The target is the ubiquitin-like domain of Dictyostelium discoideum ubiquilin.

Target sequence: VKINIKSSTDNKFDVDVELGITVADFKKVIATKCSIPADQQRIIYSGRILKDHQTLDEIKIQDGHTVHLVKGAAPP

Starting antibody Fv, numbered sequentially along its heavy (HC) and light (LC) chains: VH: QVQLVQSGAEVKKPGASVKVSCKAFGYTSTNADIHWVRQAPGQGLEWVGWIYLKTGATRYAQKFQGRVTMTRDTSISTAYMELSRLRSDDTAVYYCARQDLSSPYGLDSWGQGTMVTVSS VL: DIQMTQSPSSVSASVGDRVTIACQASQYYSDFVNWYQQRPGKAPQLLIYAASNLQSGVPSRFSGSGSGTDFTLTINSLQPEDFATYYCQQEDDSWLTFGGGTKLEIK

A model of the two together, with the target as the first chain:
């Protein structure tokens, strides 16, 4: 499915992913299309920060939905 | 309305290990993390790590890597934290806390705490 | 390590006062910070999640605000039961960091 990415630091783009993947893997896909490394990505959907170990289908993201991408500090 | 009940206080010698349990009562979903948070006497809260109940995936604070192991047994709604090679500065109250991943985030249920005393 | 710095470390105030507690992250992670109340001898309890949302059952005299690296907890019209230590906590995608705590003493 296609997920729209609205970045605070980069232009808007989309990615094509399976909804069964984890948020951690989703960040790796996003990293192929922008300058923000996966471990510095914070993804916000429906007013919540997404947890790395959740899957996109558990979060209930659907085709054509938009997530917000914010750059944050790398984990310690 | 989840209640978390932890195992009783422990007294250990340096070099030993301790395993604390955290049993959930009431409505429980496996789409949740159990966090372990410790508090040394007179000190603030320190995050130790989490375990995801659905898959058993874990994340540990860097300070505890190599000394902590978190497990769970979903059939009895119980999570465990084992801390090895104990030293006196591990003396603390150890809390478990639940974070429901299907609703607003935050540590919304806490166990009563388990005092672990490490003395020579 | 990423640090959450709370200020003040302690505060003494009277019933009815307005008290503000600050929390600052050493680096930006996200705009989501949680607040907890810990009464003496008790486990912490969630007060505020995602910077500004009151947890169910929390009195409306508590409020939270902030974004970026700067967050505040405000208690309007302080009550005797508000004697406690307050902790901020970074809401993040795979790990947590707590602030050092602010002890609120009621005169």
């Amino acid at each position: 499915v296609k997920i729209n990415i609205k970045s605070s630091t980069d232009n808007k783009f989309d990615v094509d992913v399976e909804l069964g993947i984890t948020v951690a893997d989703f960040k790796k896909v996003i990293a192929t299309k922008c300058s923000i490394p996966a471990d510095q990505q914070r993804i916000i959907y429906s007013g919540r920060i997404l947890k790395d170990h959740q899957t996109l289908d558990e979060i209930k993201i659907q085709d054509g939905h938009t997530v917000h991408l914010v750059k944050g500090a790398a984990p310690p | 309305q989840v209640q978390l009940v932890q195992s009783g206080a422990e007294v250990k010698k340096p070099g030993a290990s301790v395993k604390v349990s955290c049993k959930a009562f009431g409505y429980t979903s496996t789409n949740a993390d159990i966090h372990w948070v410790r508090q040394a006497p007179g000190q603030g809260l320190e995050w130790v790590g989490w375990i995801y109940l659905k898959t058993g995936a874990t994340r540990y604070a860097q300070k505890f890597q190599g000394r902590v192991t978190m497990t769970r047994d979903t059939s009895i709604s119980t999570a465990y934290m084992e801390l090895s090679r104990l030293r006196s500065d591990d003396t603390a109250v150890y809390y478990c806390a639940r974070q429901d991943l299907s609703s607003p985030y935050g540590l919304d249920s806490w166990g009563q705490g388990t005092m672990v005393t490490v003395s020579s | 390590d990423i640090q959450m710095t709370q200020s003040p470390s302690s505060v003494s105030a009277s019933v009815g006062d307005r008290v503000t507690i600050a929390c600052q992250a050493s680096q930006y992670y996200s705009d989501f910070v949680n607040w907890y109340q810990q009464r003496p001898g008790k486990a912490p309890q969630l007060l505020i999640y995602a910077a500004s949302n009151l947890q169910s059952g929390v009195p409306s005299r508590f409020s939270g605000s902030g974004s970026g690296t700067d967050f505040t907890l405000t208690i309007n019209s302080l009550q005797p039961e508000d004697f406690a230590t307050y902790y901020c906590q970074q809401e993040d995608d795979s790990w947590l960091t707590f602030g050092g705590g602010t002890k609120l003493e009621i005169k």

All structures and effects on binding here are computed estimates, untested by experiment.

The first design, LC F32Y+D93F+W95V, is dropped: it is predicted to bind far worse than the starting Fv, its parent. In the parent, LC Phe32 lies against target Ile44, Gly47 and Ile49, LC Asp93 forms a salt bridge with target Lys27, and LC Trp95 rests on target Pro75 and Pro76. The variant cannot be placed reliably, and no single mutation can be blamed.

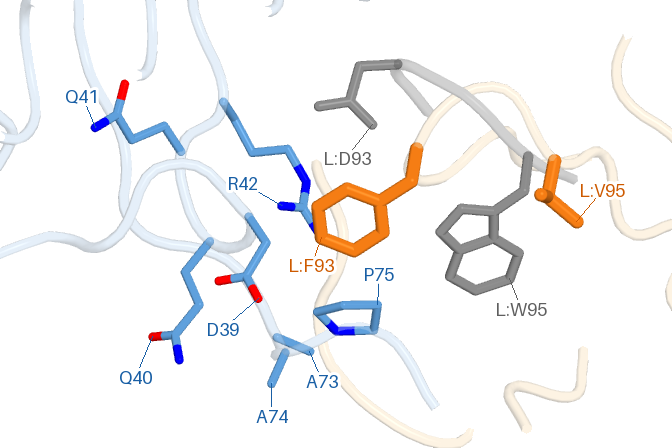
LC D93F+W95V near target Arg42 and Pro75, with old side chains gray, new ones orange and target residues blue. Only one of the repeated predictions is pictured each time, with dashes for its possible hydrogen bonds; the description keeps to bonds found in a majority of the models.

Against the parent, LC S94L loses heavily on predicted affinity. LC Ser94 sits against target Asp52, and with leucine no dependable binding mode emerges. A larger, nonpolar side chain may fit badly beside that carboxylate.

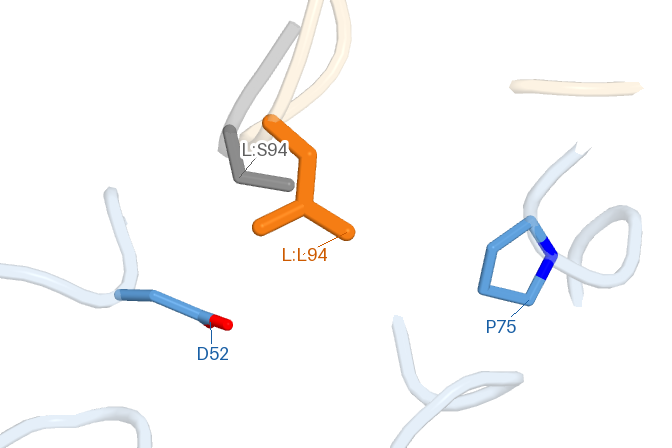
LC S94L with target Asp52 and Pro75.

LC D92G appears beneficial to modeled binding and becomes the parent. Glycine gives up the aspartate's packing and salt bridge with target Arg42 but keeps the backbone hydrogen bond to target Lys51. LC Ser30 now meets target Arg42, LC Tyr29 shifts from target Ala73 to Pro75, and HC Leu101 loses its backbone hydrogen bond to target Gln54. The room or flexibility of glycine may be worth more here than an ion pair.

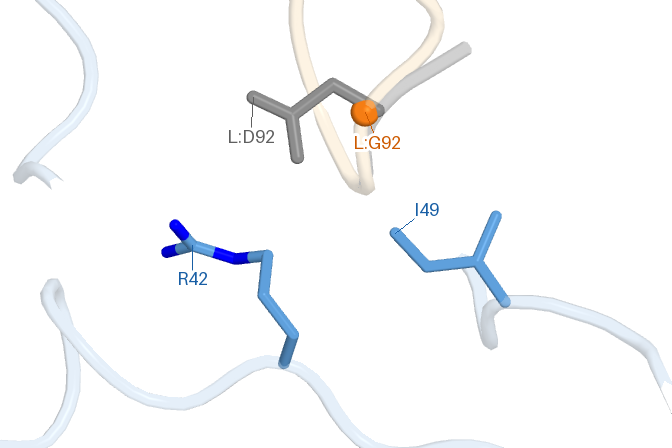
LC D92G with target Arg42 and Ile49.

With LC S94L on this new parent, predicted binding is again severely impaired. The serine still touches target Asp52, and the leucine variant again has no trustworthy placement, so the nearby glycine does not rescue it.

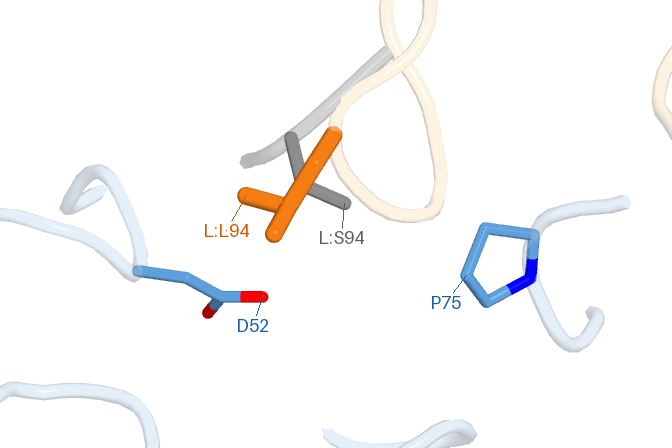
LC S94L overlaid on the parent's pose, with target Asp52 and Pro75.

The HC K54Y + LC G92W+W95V design is discarded, with far weaker binding expected. It removes the HC Lys54 salt bridge to target Glu58 and the LC Trp95 ring on target Pro76, and adds bulk where LC Gly92 bonds to target Lys51. Any of these could matter, and the complex is too uncertain to separate them.

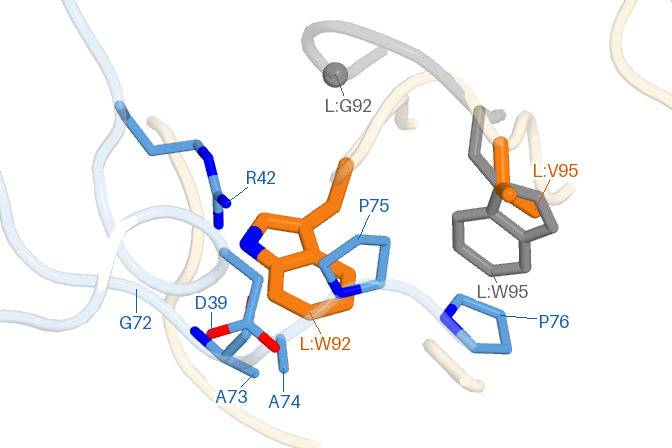
LC G92W+W95V overlaid on the parent's pose, near target Arg42, Pro75 and Pro76.

LC S30Y loses to the parent on computed affinity. The small serine fits against target Arg42, where a ring may be hard to accommodate, though the tyrosine's own contacts cannot be assigned.

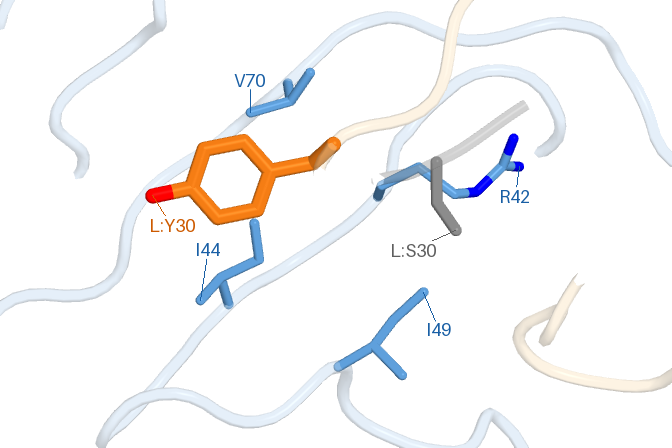
LC S30Y overlaid on the parent's pose, with target Arg42, Ile44, Ile49 and Val70.

HC L101W appears highly detrimental to predicted binding. The leucine nestles among target Lys51, His53 and Gln54, while the variant finds no convincing fit. The indole is plausibly too large for this spot.

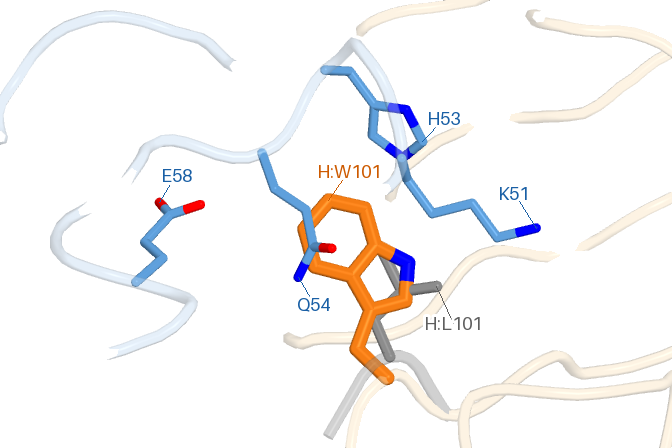
HC L101W overlaid on the parent's pose, near target Lys51, His53 and Gln54.

Modeled binding under LC S30W is impaired. Tryptophan trades the serine's contact with target Arg42 for the hydrophobic Ile44 and Val70. Meanwhile LC Tyr28 loses target Gly72 and its backbone hydrogen bond with Ala73, and LC Tyr29 leaves target Pro75. The new packing seems not to repay a looser hold on the target's tail.

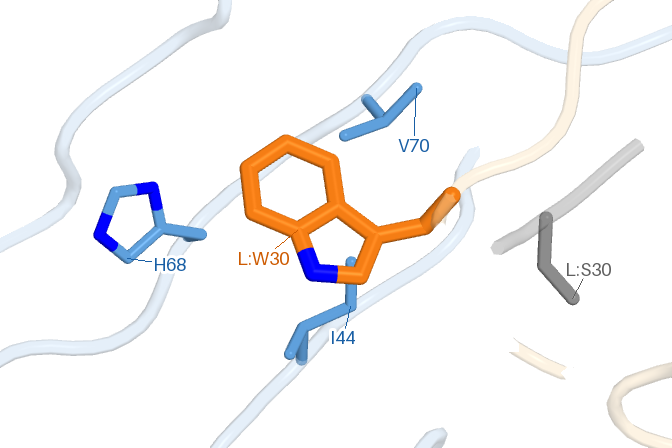
LC S30W with target Ile44, His68 and Val70, the parent overlaid on the new pose.

The HC L53P+Q99E+P104V design is a keeper, predicted to bind better, and becomes the parent. HC Gln99 only grazes target Lys51, whereas glutamate forms a salt bridge with it. HC Val104 makes less contact with target Arg48 than the proline does, and HC position 53 has no stable contact either way. Target His53 gains packing from HC Asp33 and loses it from HC Leu101. The new charge pair is a plausible contributor, but the mutations are not tested separately.

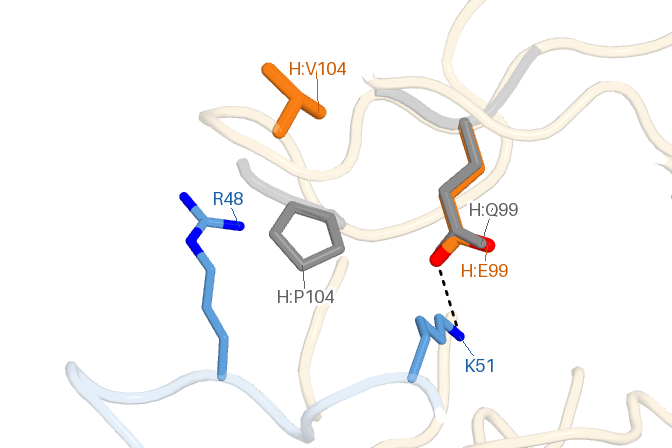
HC Q99E+P104V with target Arg48 and Lys51, the previous parent overlaid on the new pose.

Against this parent, HC L101Y loses on predicted affinity. Tyrosine keeps the leucine's contacts with target Lys51 and Gln54, reaches His53 and adds a backbone hydrogen bond to Arg48. However, HC Asp33 no longer packs against target His53, nor LC Tyr29 against target Pro75. As with tryptophan, a ring here may disturb the surrounding fit.

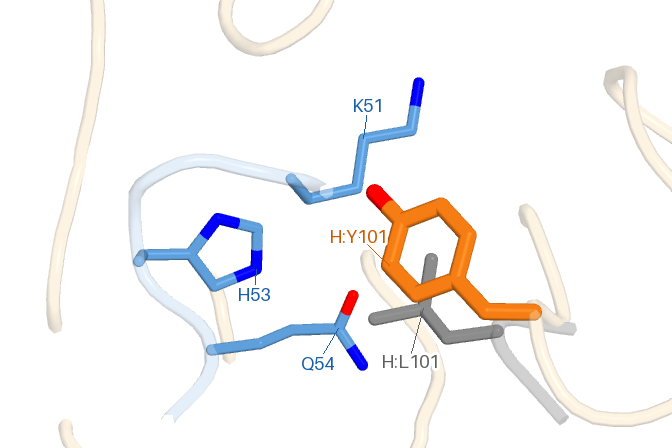
HC L101Y with target Lys51, His53 and Gln54.

HC W50T + LC D93T+W95A appears very damaging to computed binding. It strips away the rings that cover target His53 (HC Trp50) and target Pro75 and Pro76 (LC Trp95). It also neutralizes LC Asp93, which by now pairs with both target Lys27 and Arg42. No reliable complex results, and the cost of each loss is unknown.

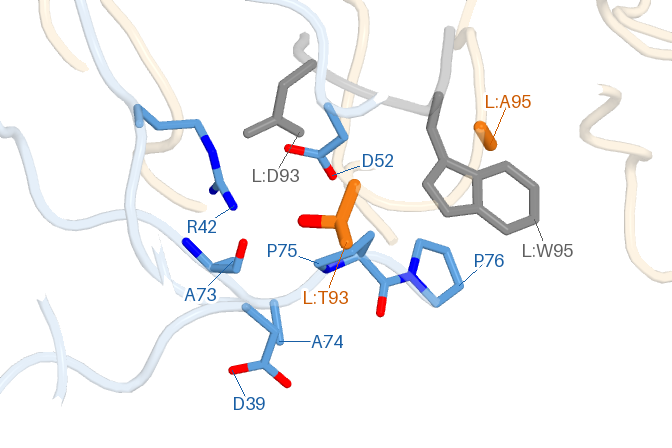
LC D93T+W95A overlaid on the parent's pose, near target Arg42, Asp52, Pro75 and Pro76.

Under HC D33P+Y105F + LC Y29N, expected binding is greatly impaired. In the parent, HC Asp33 hydrogen-bonds to target His53, HC Tyr105 leans on target Arg48 and Ile49, and LC Tyr29 touches target Arg42 and Pro75. Losing the carboxylate, the hydroxyl or the ring could each contribute, but the variant's geometry is unresolved.

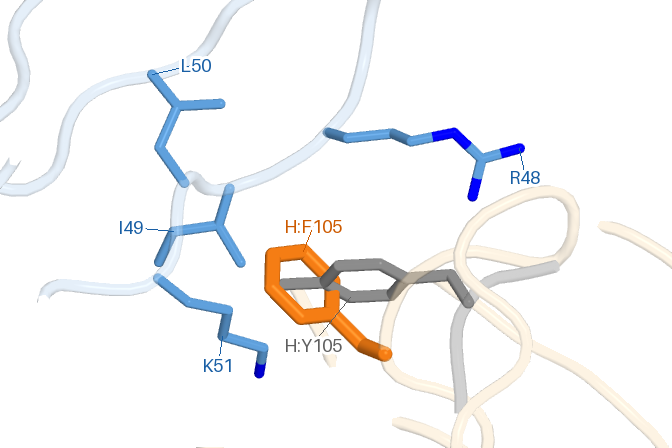
HC Y105F overlaid on the parent's pose, near target Arg48 and Ile49.

The LC Y29R design is dropped, as it is predicted to bind far worse. It replaces the ring that contacts target Arg42 and Pro75 with a positive charge. Repulsion from that arginine and lost packing are both possible causes, with no credible pose to check them against.

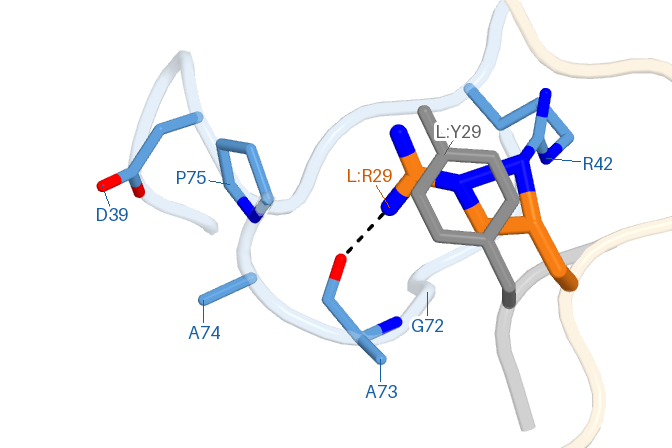
LC Y29R near target Asp39, Arg42 and Pro75.

LC Y28T falls far behind the parent on modeled affinity. The tyrosine lies along target Val70, Lys71 and Gly72 and shares a backbone hydrogen bond with Ala73. Threonine holds none of these, and LC Tyr29 and Ser30 also let go of target Pro75 and Arg42, respectively. The ring likely anchors the whole loop.

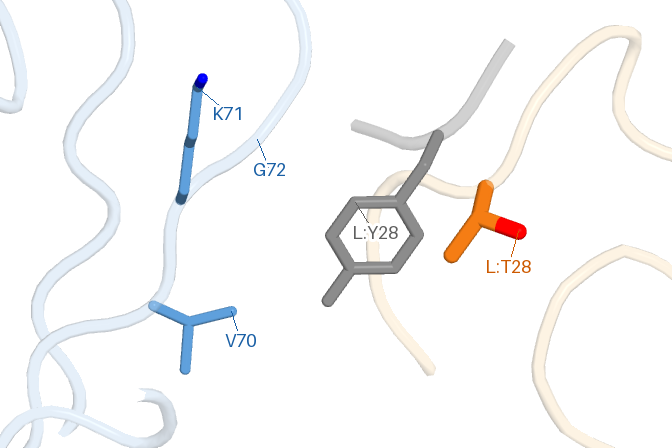
LC Y28T with target Val70, Lys71 and Gly72.

HC L107D appears beneficial to predicted binding and is carried forward. Neither residue makes lasting contact with the target, so the effect is presumably indirect. HC Glu99 gains a salt bridge to target Arg48, and HC Arg59 a hydrogen bond to the backbone of target Pro76. Packing is lost between HC Asp33 and target His53, LC Ser30 and target Arg42, and LC Asp93 and target Ile49. The aspartate may reposition CDR-H3 or make its charge better suited to the basic residues opposite.

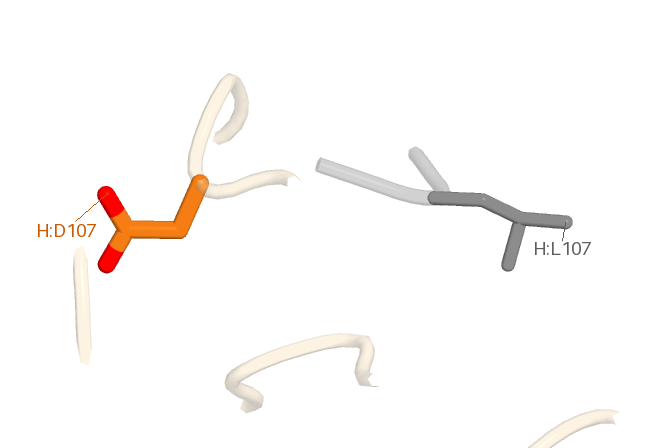
HC L107D, the previous parent overlaid on the new pose, with no target residue close enough to draw.

Computed binding under HC K54R is impaired. Arginine keeps the salt bridge to target Glu58 and adds packing there. Target Arg42 swaps packing with LC Asp93 for LC Ser30, while LC Asp93 and Ser94 pick up target Ile49 and Asp52, respectively. These contacts do not explain the loss.

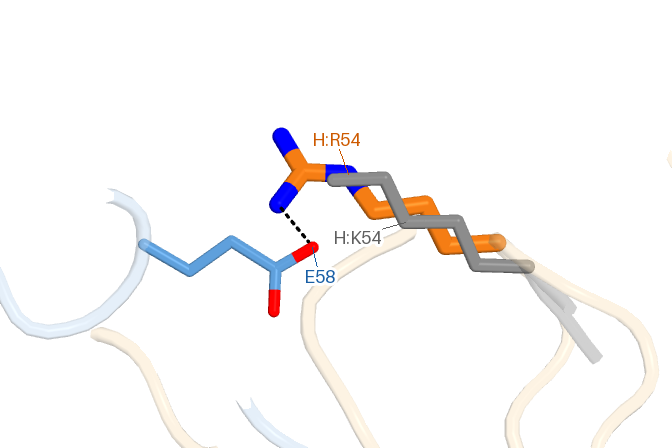
HC K54R with target Glu58.

The best design overall carries HC L53P+Q99E+P104V+L107D and LC D92G. It is predicted to bind far better than the starting Fv, with moderate confidence in the modeled interface.

Final sequence: VH: QVQLVQSGAEVKKPGASVKVSCKAFGYTSTNADIHWVRQAPGQGLEWVGWIYPKTGATRYAQKFQGRVTMTRDTSISTAYMELSRLRSDDTAVYYCAREDLSSVYGDDSWGQGTMVTVSS VL: DIQMTQSPSSVSASVGDRVTIACQASQYYSDFVNWYQQRPGKAPQLLIYAASNLQSGVPSRFSGSGSGTDFTLTINSLQPEDFATYYCQQEGDSWLTFGGGTKLEIK

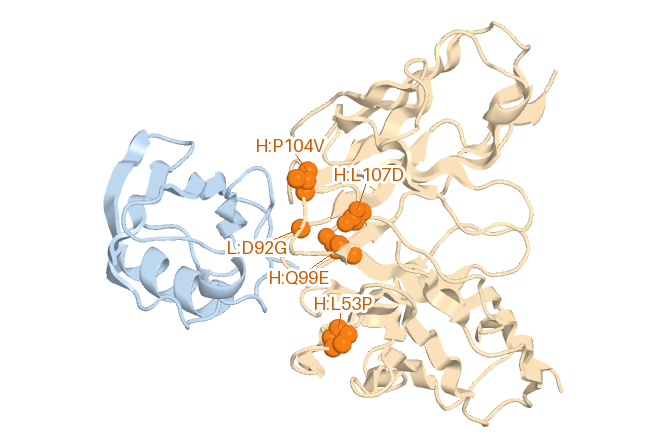
The final complex, with the target pale blue, the binder pale orange and side chains that differ from the start as orange spheres.

The predictions favor a binder that meets this target's basic residues with acids: HC Glu99 for target Arg48 and Lys51, LC Glu91 for target Lys51, and LC Asp93 for target Lys27 and Arg42. They also favor aromatic rings along the target's tail, from Val70 to Pro76. Single mutations support LC Tyr28 and Tyr29 there, while LC Trp95 is changed only in combinations. The same caveat applies to LC Phe32 on target Ile44 and Ile49, and to HC Asp33 and Trp50 at target His53. Target Glu58 takes a hydrogen bond from HC Tyr52 and a salt bridge from HC position 54, where lysine is preferred to arginine.

Between these anchors, the models prefer modest size: glycine at LC 92, serine at LC 30 and 94, and leucine at HC 101. Just off the interface, they prefer aspartate to leucine at HC 107. They argue against rings at LC 30 or HC 101, even ones that add contacts, and against leucine at LC 94, arginine at LC 29 and threonine at LC 28.